Q: A tyrosine on one of the target's helices lies amid a cluster of binder side chains. The target is an RNA polymerase sigma-70 factor from Chitinophagaceae, possibly just one domain of it.

Target sequence: MNAYLSLSDNELVDLLKRDDKVAFTEIYNRYSEKMVTIAYVKLQSGNDAKEVVQELFIDIWNRRRNLNIRHSFYTYINGALKYKIYTFLGQQRKEQTRIQHLSTDKVSHNTEEWLSYETLRNDLEKAILELPEKCRLVFRLSREKGLSHHEIAQHLHISKKTVENHITKALNHLHGALKTIFFLLF

Starting binder: MSIREKLEEFSKANGYDLEDLLLAAELVKEDFKGDEEPVEIAIELILAMLSGDDEELKKVYKKIEKYLKR

This is the structural model for those sequences.
Amino acid sequence: MNAYLSLSDNELVDLLKRDDKVAFTEIYNRYSEKMVTIAYVKLQSGNDAKEVVQELFIDIWNRRRNLNIRHSFYTYINGALKYKIYTFLGQQRKEQTRIQHLSTDKVSHNTEEWLSYETLRNDLEKAILELPEKCRLVFRLSREKGLSHHEIAQHLHISKKTVENHITKALNHLHGALKTIFFLLF
Amino acid sequence: MSIREKLEEFSKANGYDLEDLLLAAELVKEDFKGDEEPVEIAIELILAMLSGDDEELKKVYKKIEKYLKR
Repeated sequence: MNAYLSLSDNELVDLLKRDDKVAFTEIYNRYSEKMVTIAYVKLQSGNDAKEVVQELFIDIWNRRRNLNIRHSFYTYINGALKYKIYTFLGQQRKEQTRIQHLSTDKVSHNTEEWLSYETLRNDLEKAILELPEKCRLVFRLSREKGLSHHEIAQHLHISKKTVENHITKALNHLHGALKTIFFLLF
Repeated sequence: MSIREKLEEFSKANGYDLEDLLLAAELVKEDFKGDEEPVEIAIELILAMLSGDDEELKKVYKKIEKYLKR
């Protein structure tokens, strides 16, 4: 296993701040495809999405010594991506105005866009991994295996009330974690 | 404090180009069709995420919860 693969995002950021290009490459590998997916949903162009994400990572490298991330690199990079998307759209608007582009195509968003679904699913999986082990197990049995609370209780040899408490705890955690998704979709 | 004043303070504190911040804010306004409250919340969210300011992020999340319940 590459030792950088096992490092946390915060550890990689600390190395990045010391000009460690291997840490930068690992951050890129962890996030680039997800960032392109999110950018594609908003921009509706693969080439534009790739360009925005390239500029995002250039900015991360250039700002590396000034990064002061107190909580989550994931939160930072999502904010940075949105910022780059909006500045990109603004710059694109200026160029289209100069060319006097007359297109009036309104983007009709597909509410079940596969790209948005993949982003939400990945964020959900990260939040599920943050759950305490027992809560995670109960939640996965309910969601992925379709077991009833009674069947989970029998399977794990715990009371149905205990199963319900684990599910409630999991849902409350996921609700908190999924609040950033409101903005990711807009 | 006005959105412009927030962007000016953020630009100085975090080293972002003010004209780029203003441009981004303009495009955020288009996403919300000019409704000022969700625009302000969205801008505050982006700034809190960029700065890593955990307390500001918590405040913005509370604003989002309130707005969504209305």

What surrounds that tyrosine?

A: It is the target's Tyr86, met by the binder's Ala24, Leu27, Val28, Asp31 and Ile46. All structures and binding effects here are a model's predictions, presumably sensible but not measured. Each variant is compared with the parent sequence, the best design up to that point.

Q: What comes of tyrosine in place of the binder's Asp31, with arginine in place of Asp54?

A: Asp31, on helix 2, forms a salt bridge with the target's Lys42 and a hydrogen bond with Tyr86, while Asp54 only grazes His71. The pair is predicted to destabilize the complex greatly. No reliable pose emerges. Losing the Asp31 bonds is a plausible cause, though the edits are not separated.

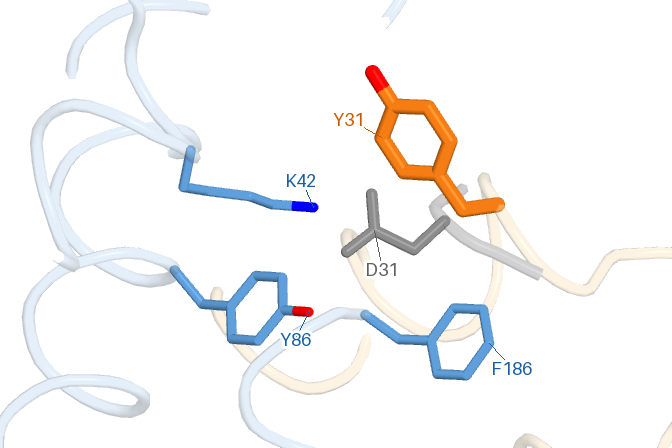
Tyrosine in place of Asp31, overlaid on the parent pose near Lys42 and Tyr86, with the old side chain gray, the new one orange and target residues blue. Each close-up shows one of several predicted models, with close polar atoms joined by dashes; the discussion ignores those that don't recur across predictions.

Q: And tyrosine in place of Glu30?

A: Glu30 makes a salt bridge with the target's Arg93. Predicted binding is sharply reduced. The model cannot place this binder with confidence, perhaps because a bulky, neutral ring cannot supply the charge pairing.

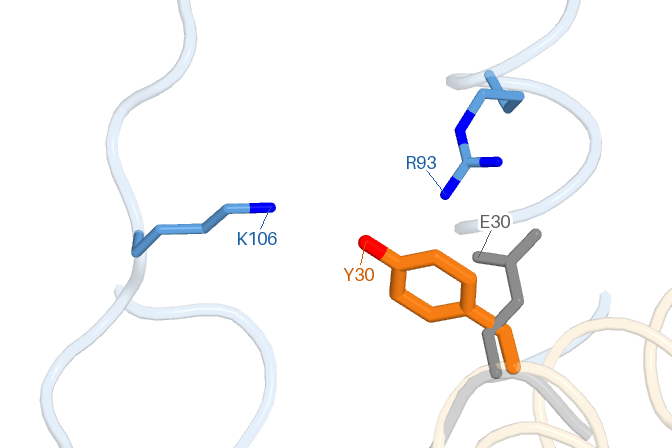
Tyrosine in place of Glu30, overlaid on the parent pose near the target's Arg93 and Lys106.

Q: What about valine in place of Tyr16?

A: This binder loop residue rests against the target's Arg63 and Tyr83. The edit brings a large predicted loss. The pose becomes uncertain, and valine is probably too short to cover what the ring covers.

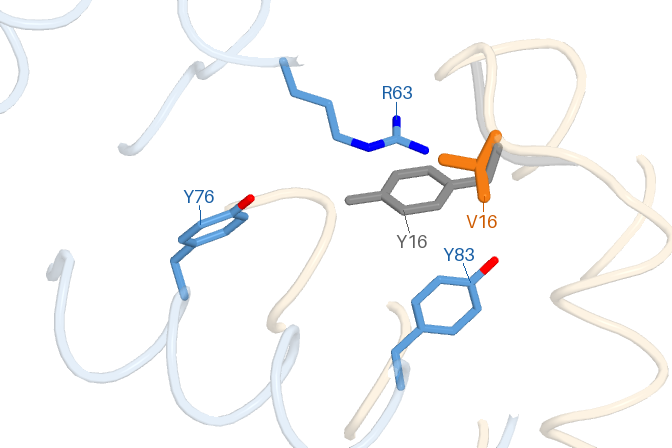
Valine in place of Tyr16, overlaid on the parent pose near the target's Arg63, Tyr76 and Tyr83.

Q: How does histidine in place of Leu23 fare, with tyrosine in place of Met49?

A: Leu23 lies along the target's Gly90, Gln91 and Lys94, and Met49, on helix 3, along Thr75, Asn78 and Gly79. The modelled interaction gets much weaker. There is no dependable pose to inspect. Either ring might fit poorly where a flexible chain sits close to a target helix.

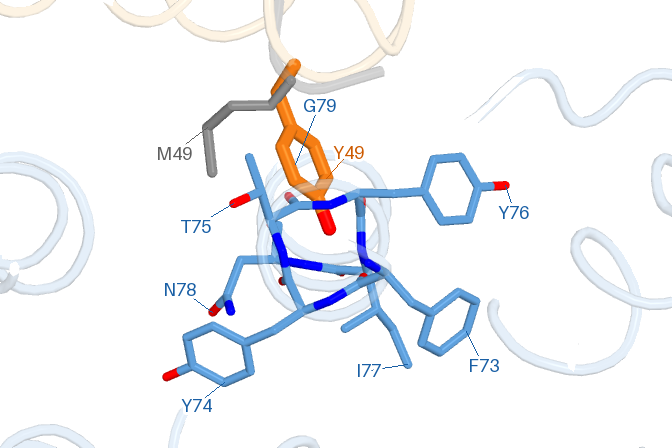
Tyrosine in place of Met49, overlaid on the parent pose near the target's Thr75, Asn78 and Gly79.

Q: Suppose there is asparagine in place of Leu50?

A: Leu50 covers the target's Gly79, Ala80 and Tyr83. The edit is expected to reduce affinity greatly. No convincing arrangement is found, and a polar amide likely suits this nonpolar patch badly.

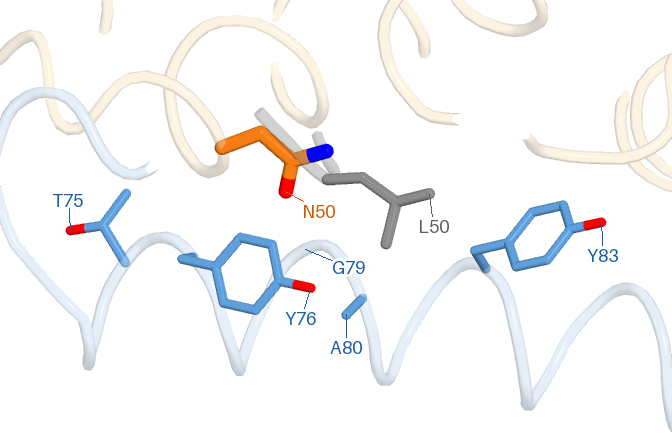
Asparagine in place of Leu50, with the target's Gly79, Ala80 and Tyr83.

Q: And methionine in place of Leu45?

A: Leu45, also on helix 3, has no consistent contact with the target. Predicted binding is essentially unchanged. Methionine just brushes the target's Leu184, apparently too lightly to matter, and the edit is not kept.

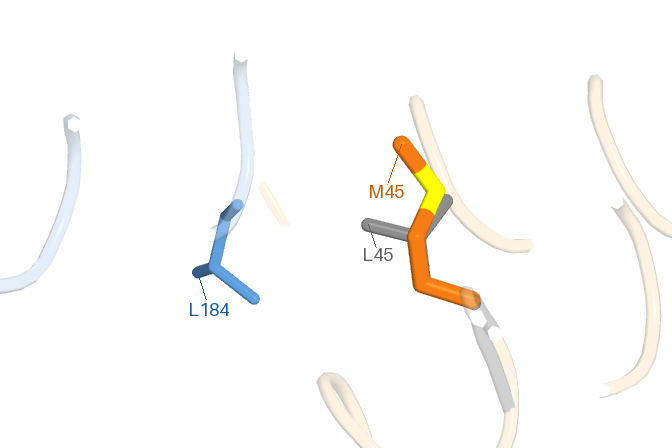
Methionine in place of Leu45 near the target's Leu184, with the old binder overlaid on the new pose.

Q: What does proline in place of Leu21 do?

A: Leu21, on helix 2, leans on the target's Tyr83. The variant is predicted to destabilize the complex severely. Its placement is unresolved. Proline removes the leucine's packing and may also distort the helix.

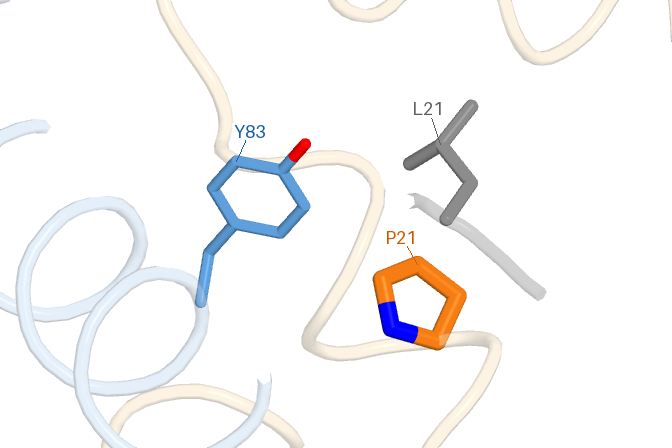
Proline in place of Leu21, overlaid on the parent pose near the target's Tyr83.

Q: What about glutamate in place of Met49, with alanine in place of Ser51?

A: Met49 contacts the target's Thr75, Asn78 and Gly79, while Ser51 skims Asn68. Predicted binding is improved, and this becomes the parent sequence. Glu49 stays against Thr75 and Gly79 and adds a salt bridge to Lys82. The pose shifts, and backbone hydrogen bonds join Glu49 to the target's Tyr76, Ala51 to Arg70, and Gly52 to His71 and Ser72. The binder's Asn14 also bonds to Asn68, though Leu23 leaves Gln91 and Ala24 leaves Tyr86. The charge pair may help, but this variant alone cannot divide the credit.

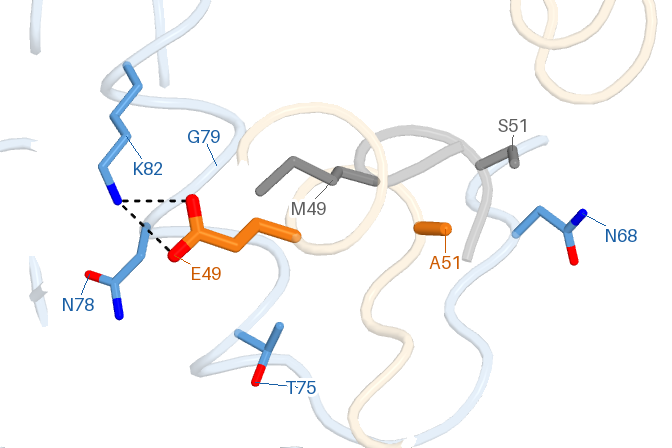
Glutamate in place of Met49 and alanine in place of Ser51, with the target's Asn68, Thr75, Gly79 and Lys82.

Q: How about glutamine in place of Ala24, with glutamine in place of Glu49?

A: Ala24 touches the target's Tyr83, and Glu49 pairs with Lys82. The result is a large predicted loss. Gln24 packs against Tyr83 and Tyr86 and hydrogen-bonds to Thr87 and the Tyr83 backbone, while Gln49 holds Lys82 by a hydrogen bond. However, the binder's Leu21, Leu23 and Leu27 lose touch with Tyr83, Gly90 and Leu89, respectively. The longer residue at 24 may push helix 2 away.

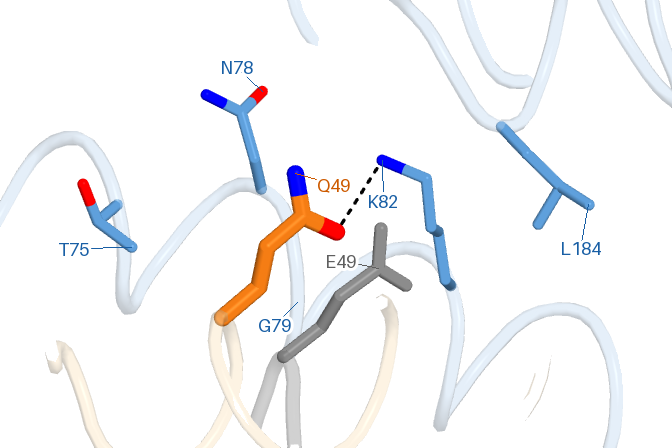
Glutamine in place of Glu49, with the target's Thr75, Gly79 and Lys82.

Q: And glutamine in place of Glu49, with glutamate in place of Leu68?

A: Glu49 has its Lys82 salt bridge, and the binder's Leu68, on helix 4, sits against the target's Tyr117. Predicted binding stays about level, so the parent sequence stands. Gln49 hydrogen-bonds to Lys82 and the Phe186 backbone, and Glu68 forms a salt bridge with the target's Arg121. This points to Gln24 as the previous variant's problem, unless Glu68 is offsetting a cost of Gln49.

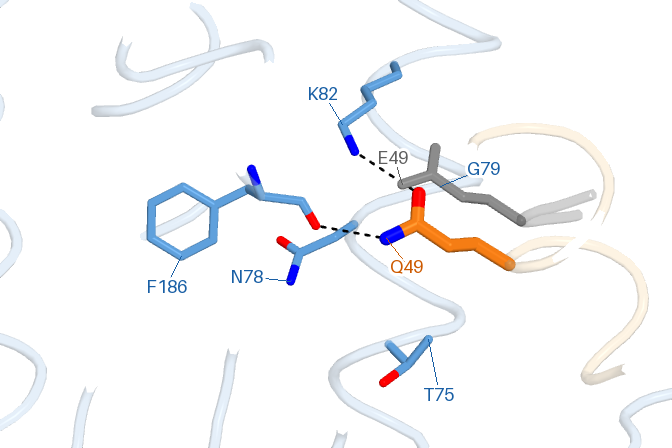
Glutamine in place of Glu49, with the target's Lys82 and Phe186.

Q: What happens with alanine in place of Lys33?

A: This binder loop lysine touches the target's Glu112. The modelled interaction is about as strong as before. Alanine makes no lasting contact, so the lysine probably adds little. The edit is not carried forward.

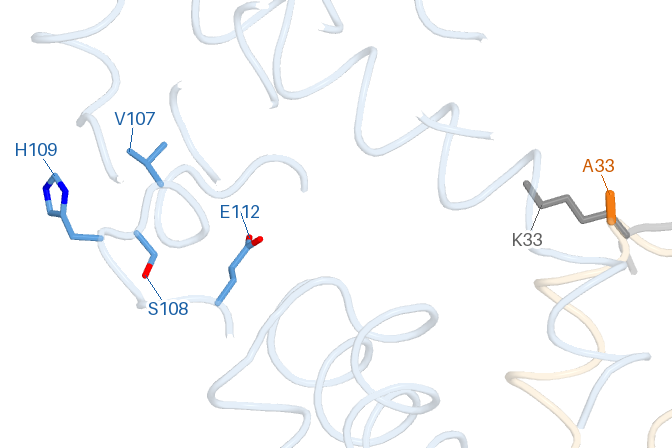
Alanine in place of Lys33, near the target's Ser108 and Glu112.

Q: What about methionine in place of Glu49?

A: That removes the partner of the target's Lys82, restoring the original residue while keeping Ala51. It is expected to reduce affinity substantially. Methionine packs against Thr75, Asn78, Gly79 and Lys82, but cannot form the salt bridge. Fresh contacts appear at the target's Trp114, while the binder's Asn14 loses Asn68 and Ile46 loses Lys82. This single edit shows that the predictions favor glutamate here, probably for its polar bond to the lysine.

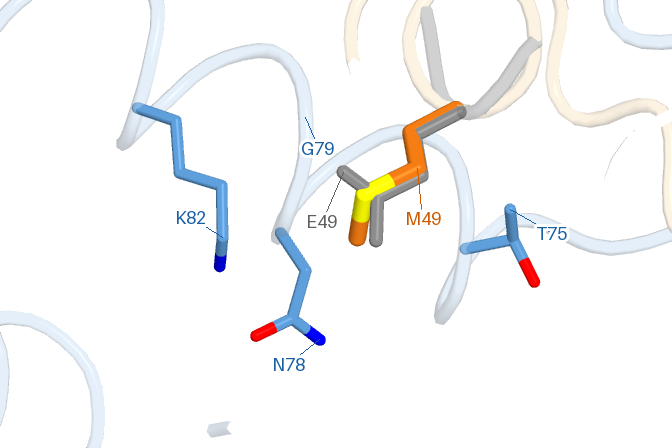
Methionine in place of Glu49, with the target's Thr75, Asn78, Gly79 and Lys82.

Q: And isoleucine in place of Val28?

A: Val28 rests on the target's Tyr86. There is no real predicted gain or loss. Isoleucine meets the same ring, suggesting that its extra carbon is tolerated without adding much. Valine stays.

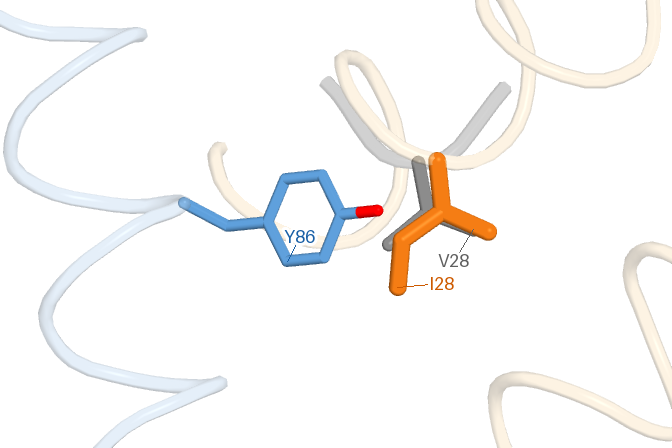
Isoleucine in place of Val28, beside the target's Tyr86.

Q: How does glutamate in place of Leu21 fare, with glutamine in place of Glu65?

A: Leu21 contacts the target's Tyr83, and Glu65 lies at the fringe of Tyr117. Predicted binding is greatly reduced. No trustworthy pose results. The edits are not separated, but as with proline, losing the leucine against Tyr83 is a likely cause.

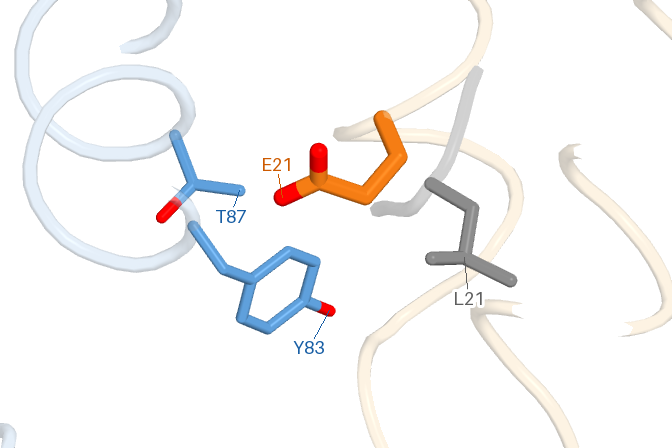
Glutamate in place of Leu21, overlaid on the parent pose near the target's Tyr83 and Thr87.

Q: What does serine in place of Leu27 do?

A: Leu27 lies across the target's Tyr86, Leu89 and Gly90. The edit is predicted to stabilize the complex, and it is kept. Serine still touches Tyr86 and hydrogen-bonds to the backbone of Tyr86 and Gly90. The binder's Leu23 regains Gln91 and Ala24 regains Tyr86, although the bonds from Asn14 to Asn68, Glu49 to Tyr76 and Ala51 to Arg70 disappear. A small polar residue may let the helices sit closer.

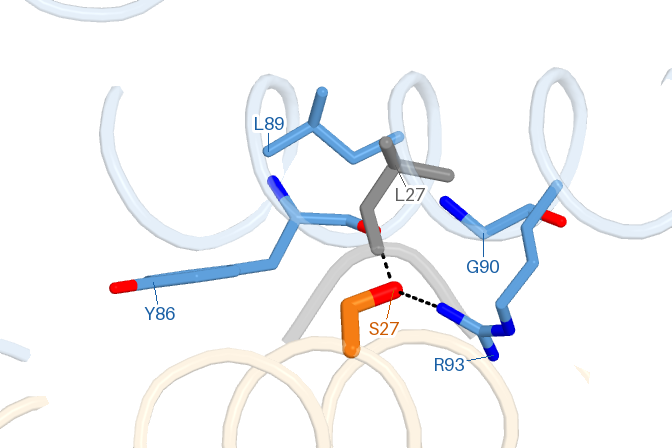
Serine in place of Leu27, with the target's Tyr86, Leu89 and Gly90.

Q: Which design comes out best overall?

A: The one carrying Ser27, Glu49 and Ala51. Its predicted binding is greatly improved over the start, and its interface is modelled with confidence.

Final binder: MSIREKLEEFSKANGYDLEDLLLAAESVKEDFKGDEEPVEIAIELILAELAGDDEELKKVYKKIEKYLKR

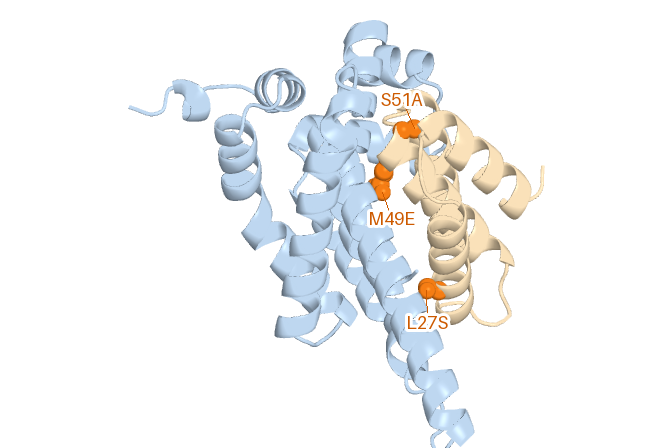
The whole final complex, with the target pale blue, the binder pale orange and side chains that differ from the start as orange spheres.

Q: What does this target want from a binder?

A: The predictions favor covering the target helix that carries Tyr83 and Tyr86. Around Tyr83, they favor the binder's aromatic Tyr16 and nonpolar Leu21 and Leu50. Near Tyr86, they favor a small hydrogen-bonding serine at 27, accept valine or isoleucine at 28, and probably prefer a small residue at 24.

Acidic binder residues suit the basic side chains nearby: Glu49 at Lys82, Glu30 at Arg93 (a packing contact in the final model) and, less certainly, Asp31 at Lys42. Binder positions 33 and 45 appear tolerant, and Ala51 has no demonstrated benefit of its own.

The predictions argue against shrinking Tyr16, a polar residue at 50, proline or probably a charge at 21, a bulky ring at 30, methionine at 49, and new hydrogen bonds that come at the expense of neighboring packing.